The target is a cupin type-2 domain-containing protein from Bradyrhizobium.

Target sequence: MKTTFGLLLAVLLSLPANAQDSPFRKELKRADLTGTNLEVITSISEIKPGESSTLHIHHGEESFYVLEGGTIERPDGQQVPFPTATTGINVRDMPHGAFKVVGDATIKILTVHIVDKGKPLYDRSPSK

Starting nanobody, numbered sequentially along the chain: EVQLVESGGGLVQAGGSLRLSCVASGITKDLLYMAWYRQPPGNERDWVATIYGSVLYYADSVKGRFTVSRDNAKNTLYLQMNSLEPEDTATYYCWDKDSQIWGQGTLVTVSS

Predicted complex (target, then binder):
Amino acid sequence: MKTTFGLLLAVLLSLPANAQDSPFRKELKRADLTGTNLEVITSISEIKPGESSTLHIHHGEESFYVLEGGTIERPDGQQVPFPTATTGINVRDMPHGAFKVVGDATIKILTVHIVDKGKPLYDRSPSK
Amino acid sequence: EVQLVESGGGLVQAGGSLRLSCVASGITKDLLYMAWYRQPPGNERDWVATIYGSVLYYADSVKGRFTVSRDNAKNTLYLQMNSLEPEDTATYYCWDKDSQIWGQGTLVTVSS
């Protein structure tokens, strides 16, 4: 009597190591900044009503331009306009990006990150 | 036009304390998103602390030693620096996110 043991190989699918990226950001282009150890990343982020962007930092500067504005709720609960054509620079290592989109408009933001190569684009903010 | 002016820097012995002020003028609405940075001699500008509405954030290197506060009636952001060390020697800048304006800086020197 021959007993055949079938070995059931469980395939463990490892989760991607990119959990620090934003679910709202679509990367459009990436290139080295010539003559440096920096890279340039162009993206569009779309954040719908009811969705929240979480607090983060970048290892470099982020230039942004609001393509389609809306209303946001800040961490202190205040609701404020975030108008179309708003622009600015989030400076290296500054915690930013904590807000919830409220109202009925999707917010759409063009971003250009100029950041250290080899580090995650989104990194964890220091705690309080 | 928004203008930020830092003050309160100076020479202090290690272990000492200083309080920096950043007075804002030319504002048309509350300054709700401001930060402190510092630039050590010969080095890049480093983030120190942020106030966003009522929420405060600190760099790990200063947490527990530095405290940010704001007096909205005076349009003034403060940085209380305690237990100062020579590594805290830098020009300290305040910055406002909405206006994208930097102050001119105030020098802090911590002697051993």

Every structure and every effect on binding here is a computed prediction, not a measurement.

We begin with T50D/L56R/Y58A/Q100E. In the binder's CDR2, Thr50 grazes target Met94 and Pro95, Leu56 grazes Lys128, and Tyr58 grazes Ser127. In CDR3, Gln100 rests on target Gly88 and Ile89 and hydrogen-bonds to the Ile89 backbone. This variant is predicted to leave the binder far less able to bind. No reliable pose emerges, and we can't apportion blame among four edits.

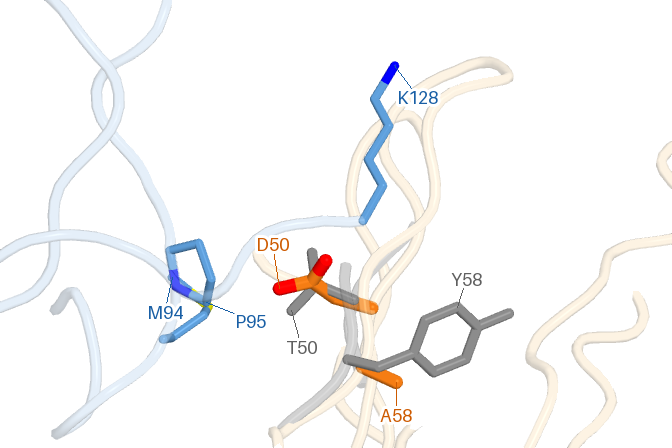
T50D and Y58A are overlaid on the earlier pose, with old side chains gray, new ones orange, and target Met94, Pro95 and Lys128 blue. Only one of the repeated predictions is pictured each time, with dashes for its possible hydrogen bonds; only those that persist from model to model count as bonds in the text.

Next is S54N, where the CDR2 serine just brushes target Asp76. The predicted verdict is neutral, so we keep serine. Asparagine brushes the same residue, apparently adding nothing.

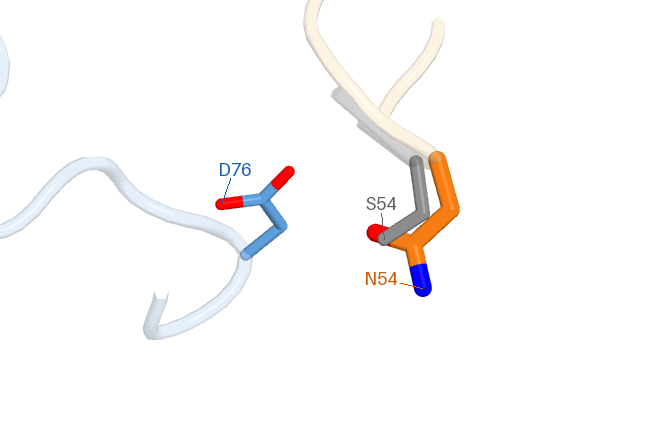
S54N is shown beside target Asp76.

Q100R replaces the glutamine lying along target Gly88 and Ile89. It is expected to bind far less tightly than the running best. There is no dependable pose, but I suspect the neutral amide suits that strand's exposed backbone better than a charged group does.

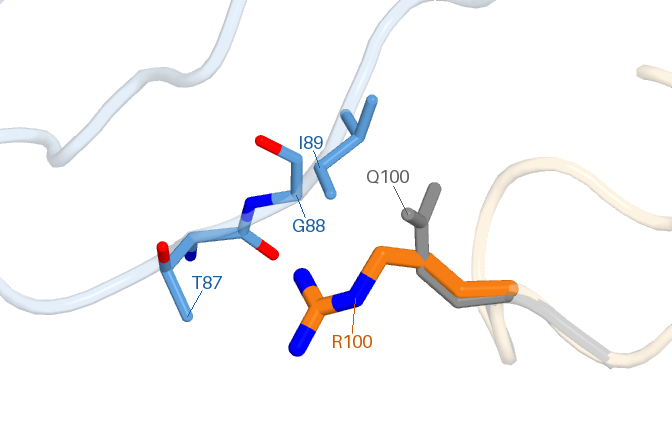
Q100R is overlaid on the earlier pose near target Thr87, Gly88 and Ile89.

Y57W changes a CDR2 tyrosine nestled against target Leu55, Pro95 and Lys128. The computed strength of binding shrinks sharply. The binder can't be placed with confidence, perhaps because tryptophan's larger ring doesn't fit among those neighbors.

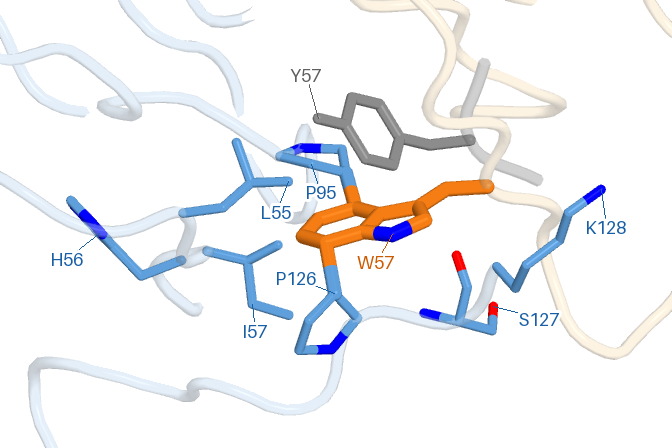
Y57W appears among target residues including Leu55, Pro95 and Lys128.

Now take L32Q/T50E/G53V/L56F. The old residues all make glancing contacts with the target: Leu32 with Arg74, Thr50 with Met94 and Pro95, Gly53 with Asp76, and Leu56 with Lys128. If I had to sum up the prediction, it'd be far worse. No clear pose forms. An acid beside nonpolar Met94 and Pro95 could be costly, though that edit isn't isolated.

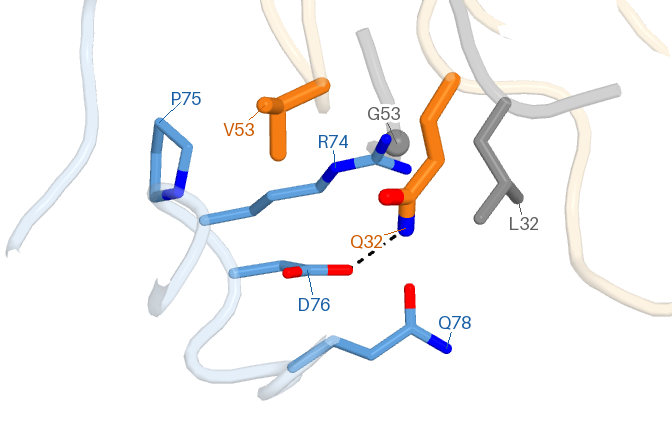
G53V and L32Q are shown with target Arg74, Pro75, Asp76 and Gln78.

Y52L swaps a CDR2 ring that leans on target Arg74 and Pro75. The binder is predicted to be about as able to bind, and tyrosine stays. Leucine holds only Pro75, but binder Asp98 gains a salt bridge to Arg74 and binder Lys97 meets target Met94, which may compensate.

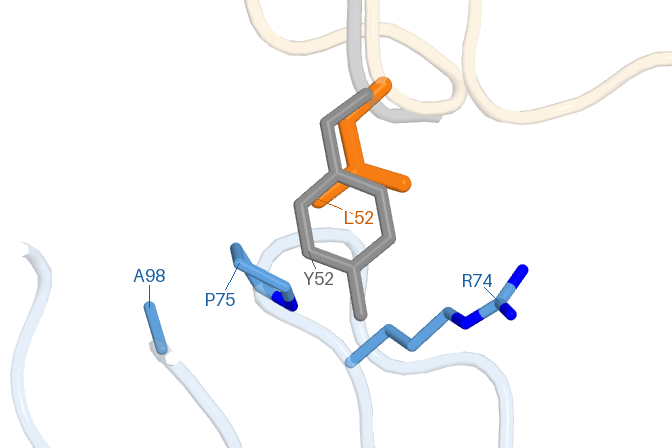
Y52L is shown with target Arg74, Pro75 and Ala98.

Consider Y33R/V55F/L56A/W95N. Binder Tyr33 contacts target Met94 and His96 and hydrogen-bonds to the Pro95 backbone. Val55 sits on target Pro75, Leu56 skims Lys128, and Trp95 covers Val91 and Met94. The computed verdict is strongly unfavorable, with no trustworthy pose. Stripping two aromatics from a hydrophobic patch is a plausible cause, although the other edits may contribute.

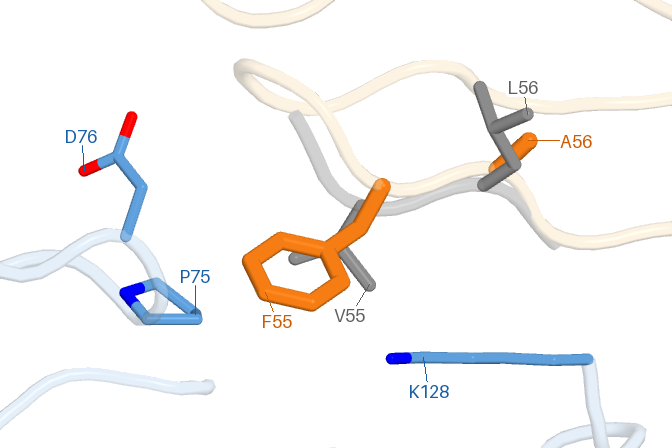
V55F and L56A are overlaid on the earlier pose near target Pro75, Asp76 and Lys128.

L32V shortens a CDR1 residue that only just reaches target Arg74. It is predicted to bind more tightly, and it becomes the running best. Valine's contact with Arg74 is equally marginal, so the contacts here don't explain the gain.

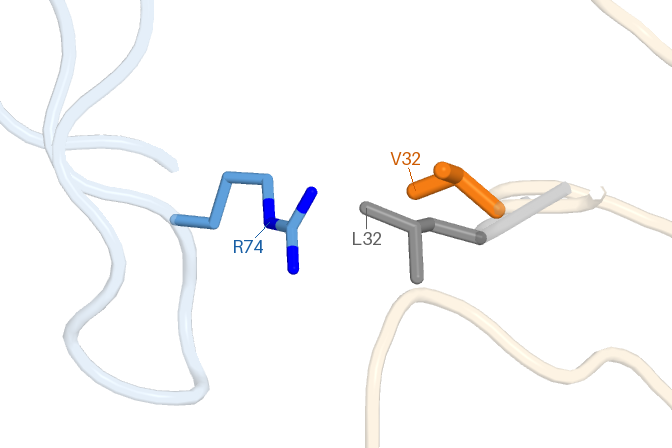
L32V is shown beside target Arg74.

On that background, Y52I replaces the ring over target Arg74 and Pro75. The modelled strength of binding shrinks. Like leucine, isoleucine retains only Pro75, but this time no new contact appears that might make up for losing Arg74.

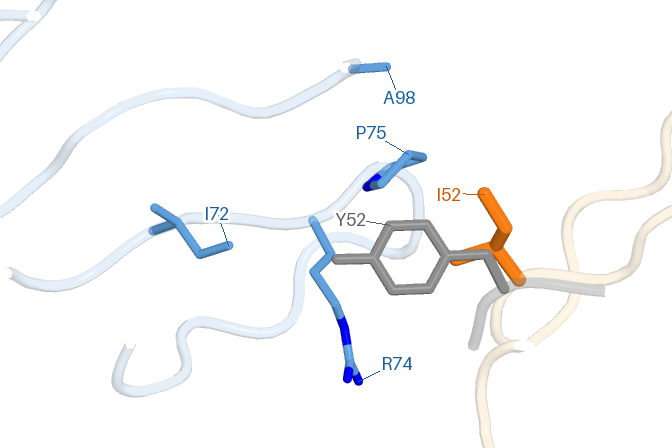
Y52I appears with target Ile72, Arg74, Pro75 and Ala98.

V32Y puts a ring where valine skims target Arg74. In a word, the prediction is worse. Tyrosine lies against Arg74 and hydrogen-bonds to target Asp76, and binder Lys97 reaches target Met94, while framework Trp47 loses target Pro126. That loss may matter, but the contacts give no clear explanation.

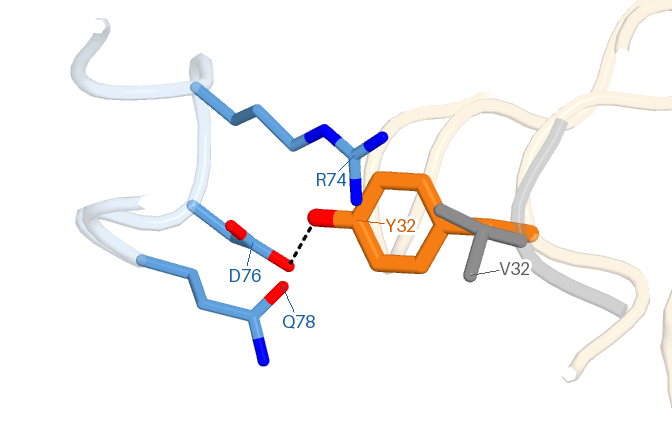
V32Y is shown with target Arg74, Asp76 and Gln78.

Y52Q offers an amide in place of the ring on target Arg74 and Pro75. It is expected to leave the binder less able to bind. Again only Pro75 remains, suggesting that letting go of Arg74 has a price when nothing else takes it up.

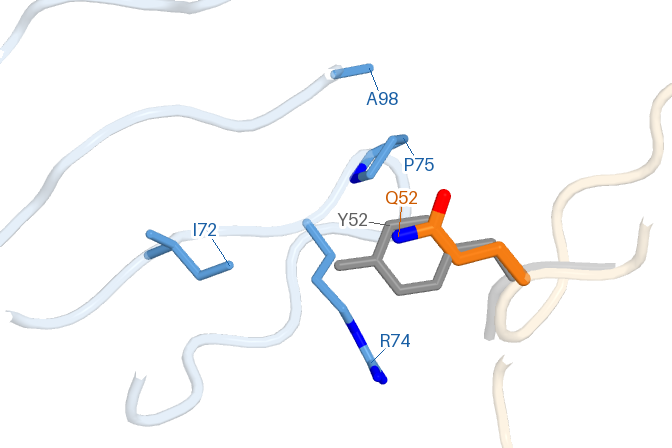
Y52Q appears with target Ile72, Arg74, Pro75 and Ala98.

S54R edits a serine whose backbone, in the running best, hydrogen-bonds to target Asp76. The predicted verdict is unfavorable. Despite its complementary charge, arginine hardly meets Asp76, and the lost hydrogen bond is the likely cost.

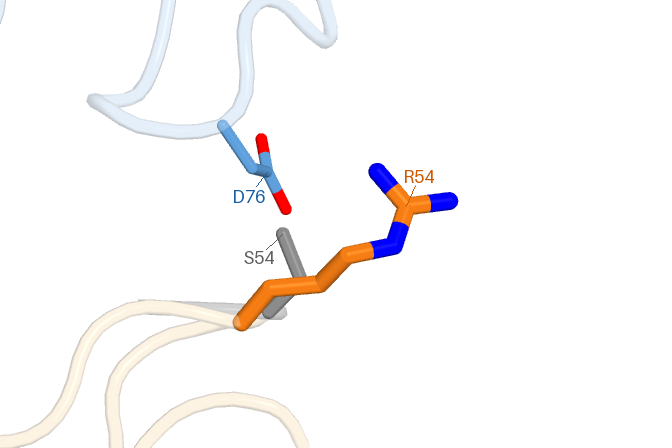
S54R is shown beside target Asp76.

S54E puts the opposite charge in place of that serine bonded to target Asp76. It is predicted to bind less tightly than the running best. The bond goes again, and binder Val55 slips off target Pro75. Since both charges lose, I suspect long side chains unsettle this turn.

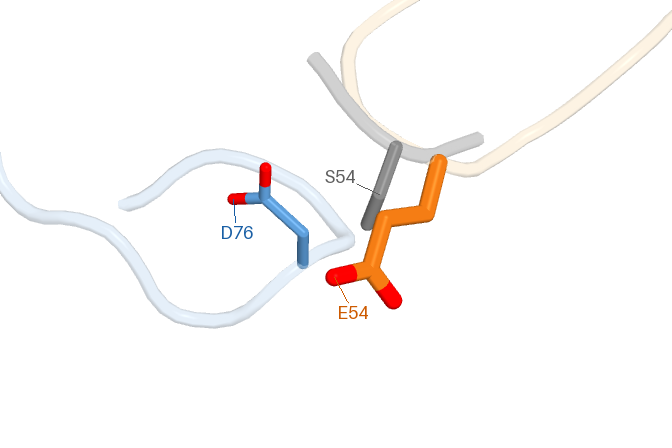
S54E is shown beside target Asp76.

K97Q changes a CDR3 lysine that hydrogen-bonds to target Asn90. The computed strength of binding grows greatly, giving us a new running best. Glutamine keeps the Asn90 bond and adds one to the target's Ile89 backbone, while binder Ala35 settles against target Met94. An amide can both donate and accept hydrogen bonds, which probably suits this strand, and it spares the interface from burying a charge.

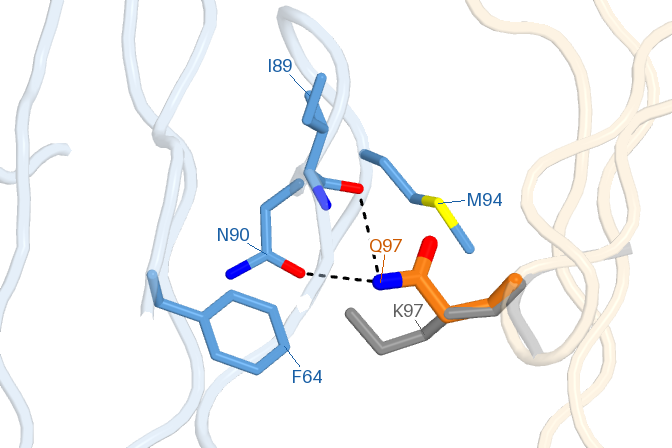
K97Q is shown with target Phe64, Ile89, Asn90 and Met94.

Now comes Y33H/Y52N/S54L/W95E. Binder Tyr33 holds target Met94 and the Pro95 backbone, Tyr52 covers Arg74 and Pro75, Ser54 bonds to Asp76, and Trp95 lies on Val91 and Met94. I'd sum up the prediction as much worse. No convincing pose results, possibly because three large aromatics become smaller polar residues at once.

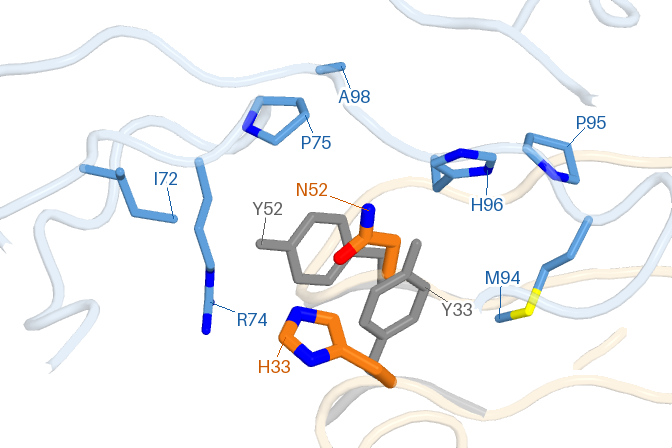
Y52N and Y33H are overlaid on the earlier pose near target Arg74, Pro75, Met94 and Pro95.

L56P replaces the leucine that brushes target Lys128. It is predicted to leave the binder less able to bind. Proline still brushes Lys128, and binder Tyr33 even regains target His96, so the contacts don't account for the decline.

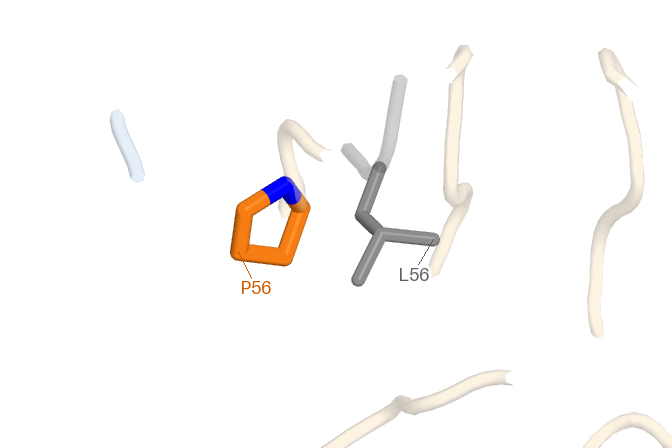
L56P is shown with no target residue close enough to draw.

In T50Y/Y52G/V55G/Y57F, all four edits fall in CDR2. Thr50 lightly touches target Met94 and Pro95, Tyr52 rests on Arg74 and Pro75, Val55 on Pro75 and Asp76, and Tyr57 on Leu55, Pro95 and Lys128. The modelled verdict is heavily unfavorable, and the pose is uncertain. Two glycines might loosen the loop, or the new tyrosine might crowd it.

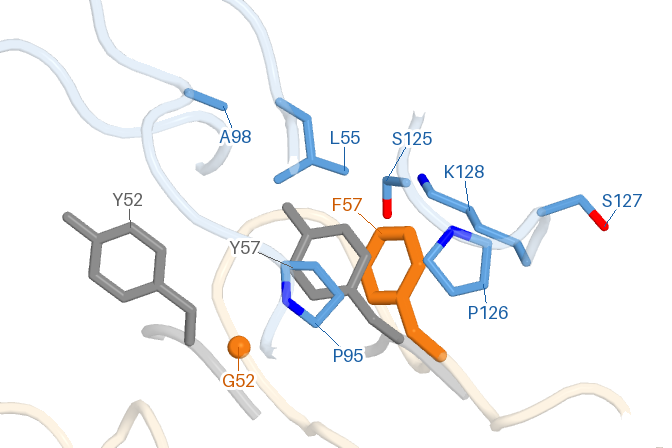
Y57F and Y52G appear with target residues including Leu55, Pro95, Ala98 and Lys128.

Then there's K29S/V32Y/Y52I/L56P. Binder Lys29 has no lasting target contact, Val32 grazes target Arg74, Tyr52 covers Arg74 and Pro75, and Leu56 grazes Lys128. This variant is predicted to bind more tightly than the running best, and it takes over. Tyr32 now spans target Arg74, Pro75 and Asp76, bonding to the Asp76 backbone, while Ile52 moves onto target Pro95. Binder Asp30 forms a salt bridge with Arg74, and Thr50 closes on target Met94. Binder Tyr33 trades Met94 and its Pro95 bond for Arg74, and Ser54 loses its Asp76 bond.

Notice that V32Y, Y52I and L56P each lose alone, the first two before K97Q is present. Perhaps shrinking residue 52 makes room for the ring at 32, but no variant isolates that pair, or K29S.

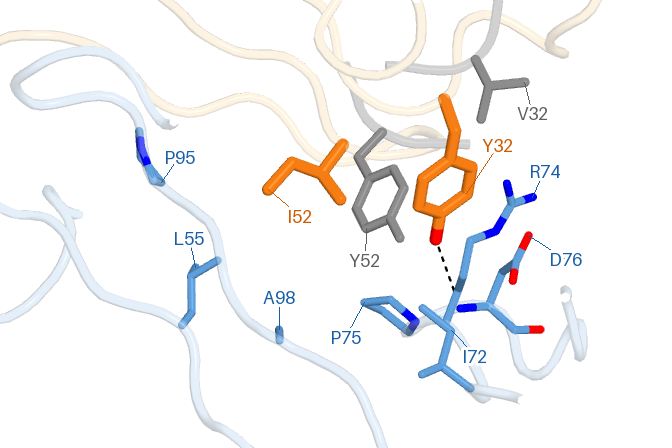
Y52I and V32Y are shown with target residues including Arg74, Pro75, Asp76 and Pro95.

That is our overall best. It carries K29S/L32Y/Y52I/L56P/K97Q relative to the start and is predicted to bind far better, with a confidently modelled interface.

Final sequence: EVQLVESGGGLVQAGGSLRLSCVASGITSDLYYMAWYRQPPGNERDWVATIIGSVPYYADSVKGRFTVSRDNAKNTLYLQMNSLEPEDTATYYCWDQDSQIWGQGTLVTVSS

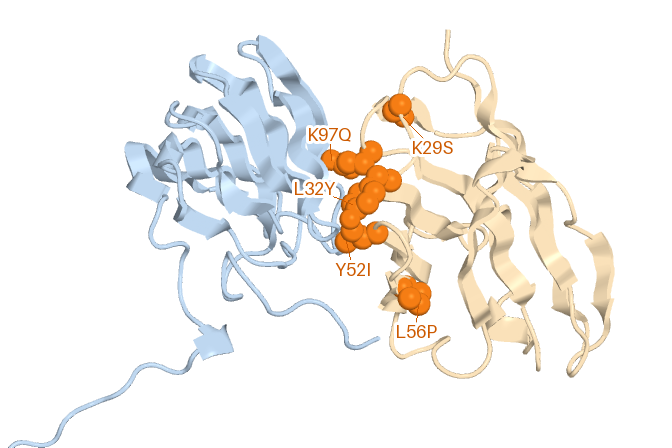
The whole final complex shows the target in pale blue, the binder in pale orange, and side chains that differ from the start as orange spheres.

So what does this target want? The predictions favor aromatic cover over its stretch from Val91 to Pro95, supplied by binder Tyr37, Trp47, Tyr57, Trp95 and Trp102, although only Tyr57 is edited alone. Along the target's Gly88 to Asn90 strand, they favor neutral amides that reach the backbone, namely binder Gln97 and Gln100. They also favor keeping the target's Arg74 to Asp76 segment engaged, either through binder Tyr52 or, in the best design, through Tyr32, Tyr33 and an acidic Asp30, with a smaller hydrophobic residue at 52.

They disfavor tryptophan at binder position 57, arginine at 100, long charged side chains at 54, and giving up target Arg74 without a replacement contact. Less certainly, because those edits come in groups, they warn against acids at binder position 50 and against replacing Tyr33 and Trp95 with polar or charged residues.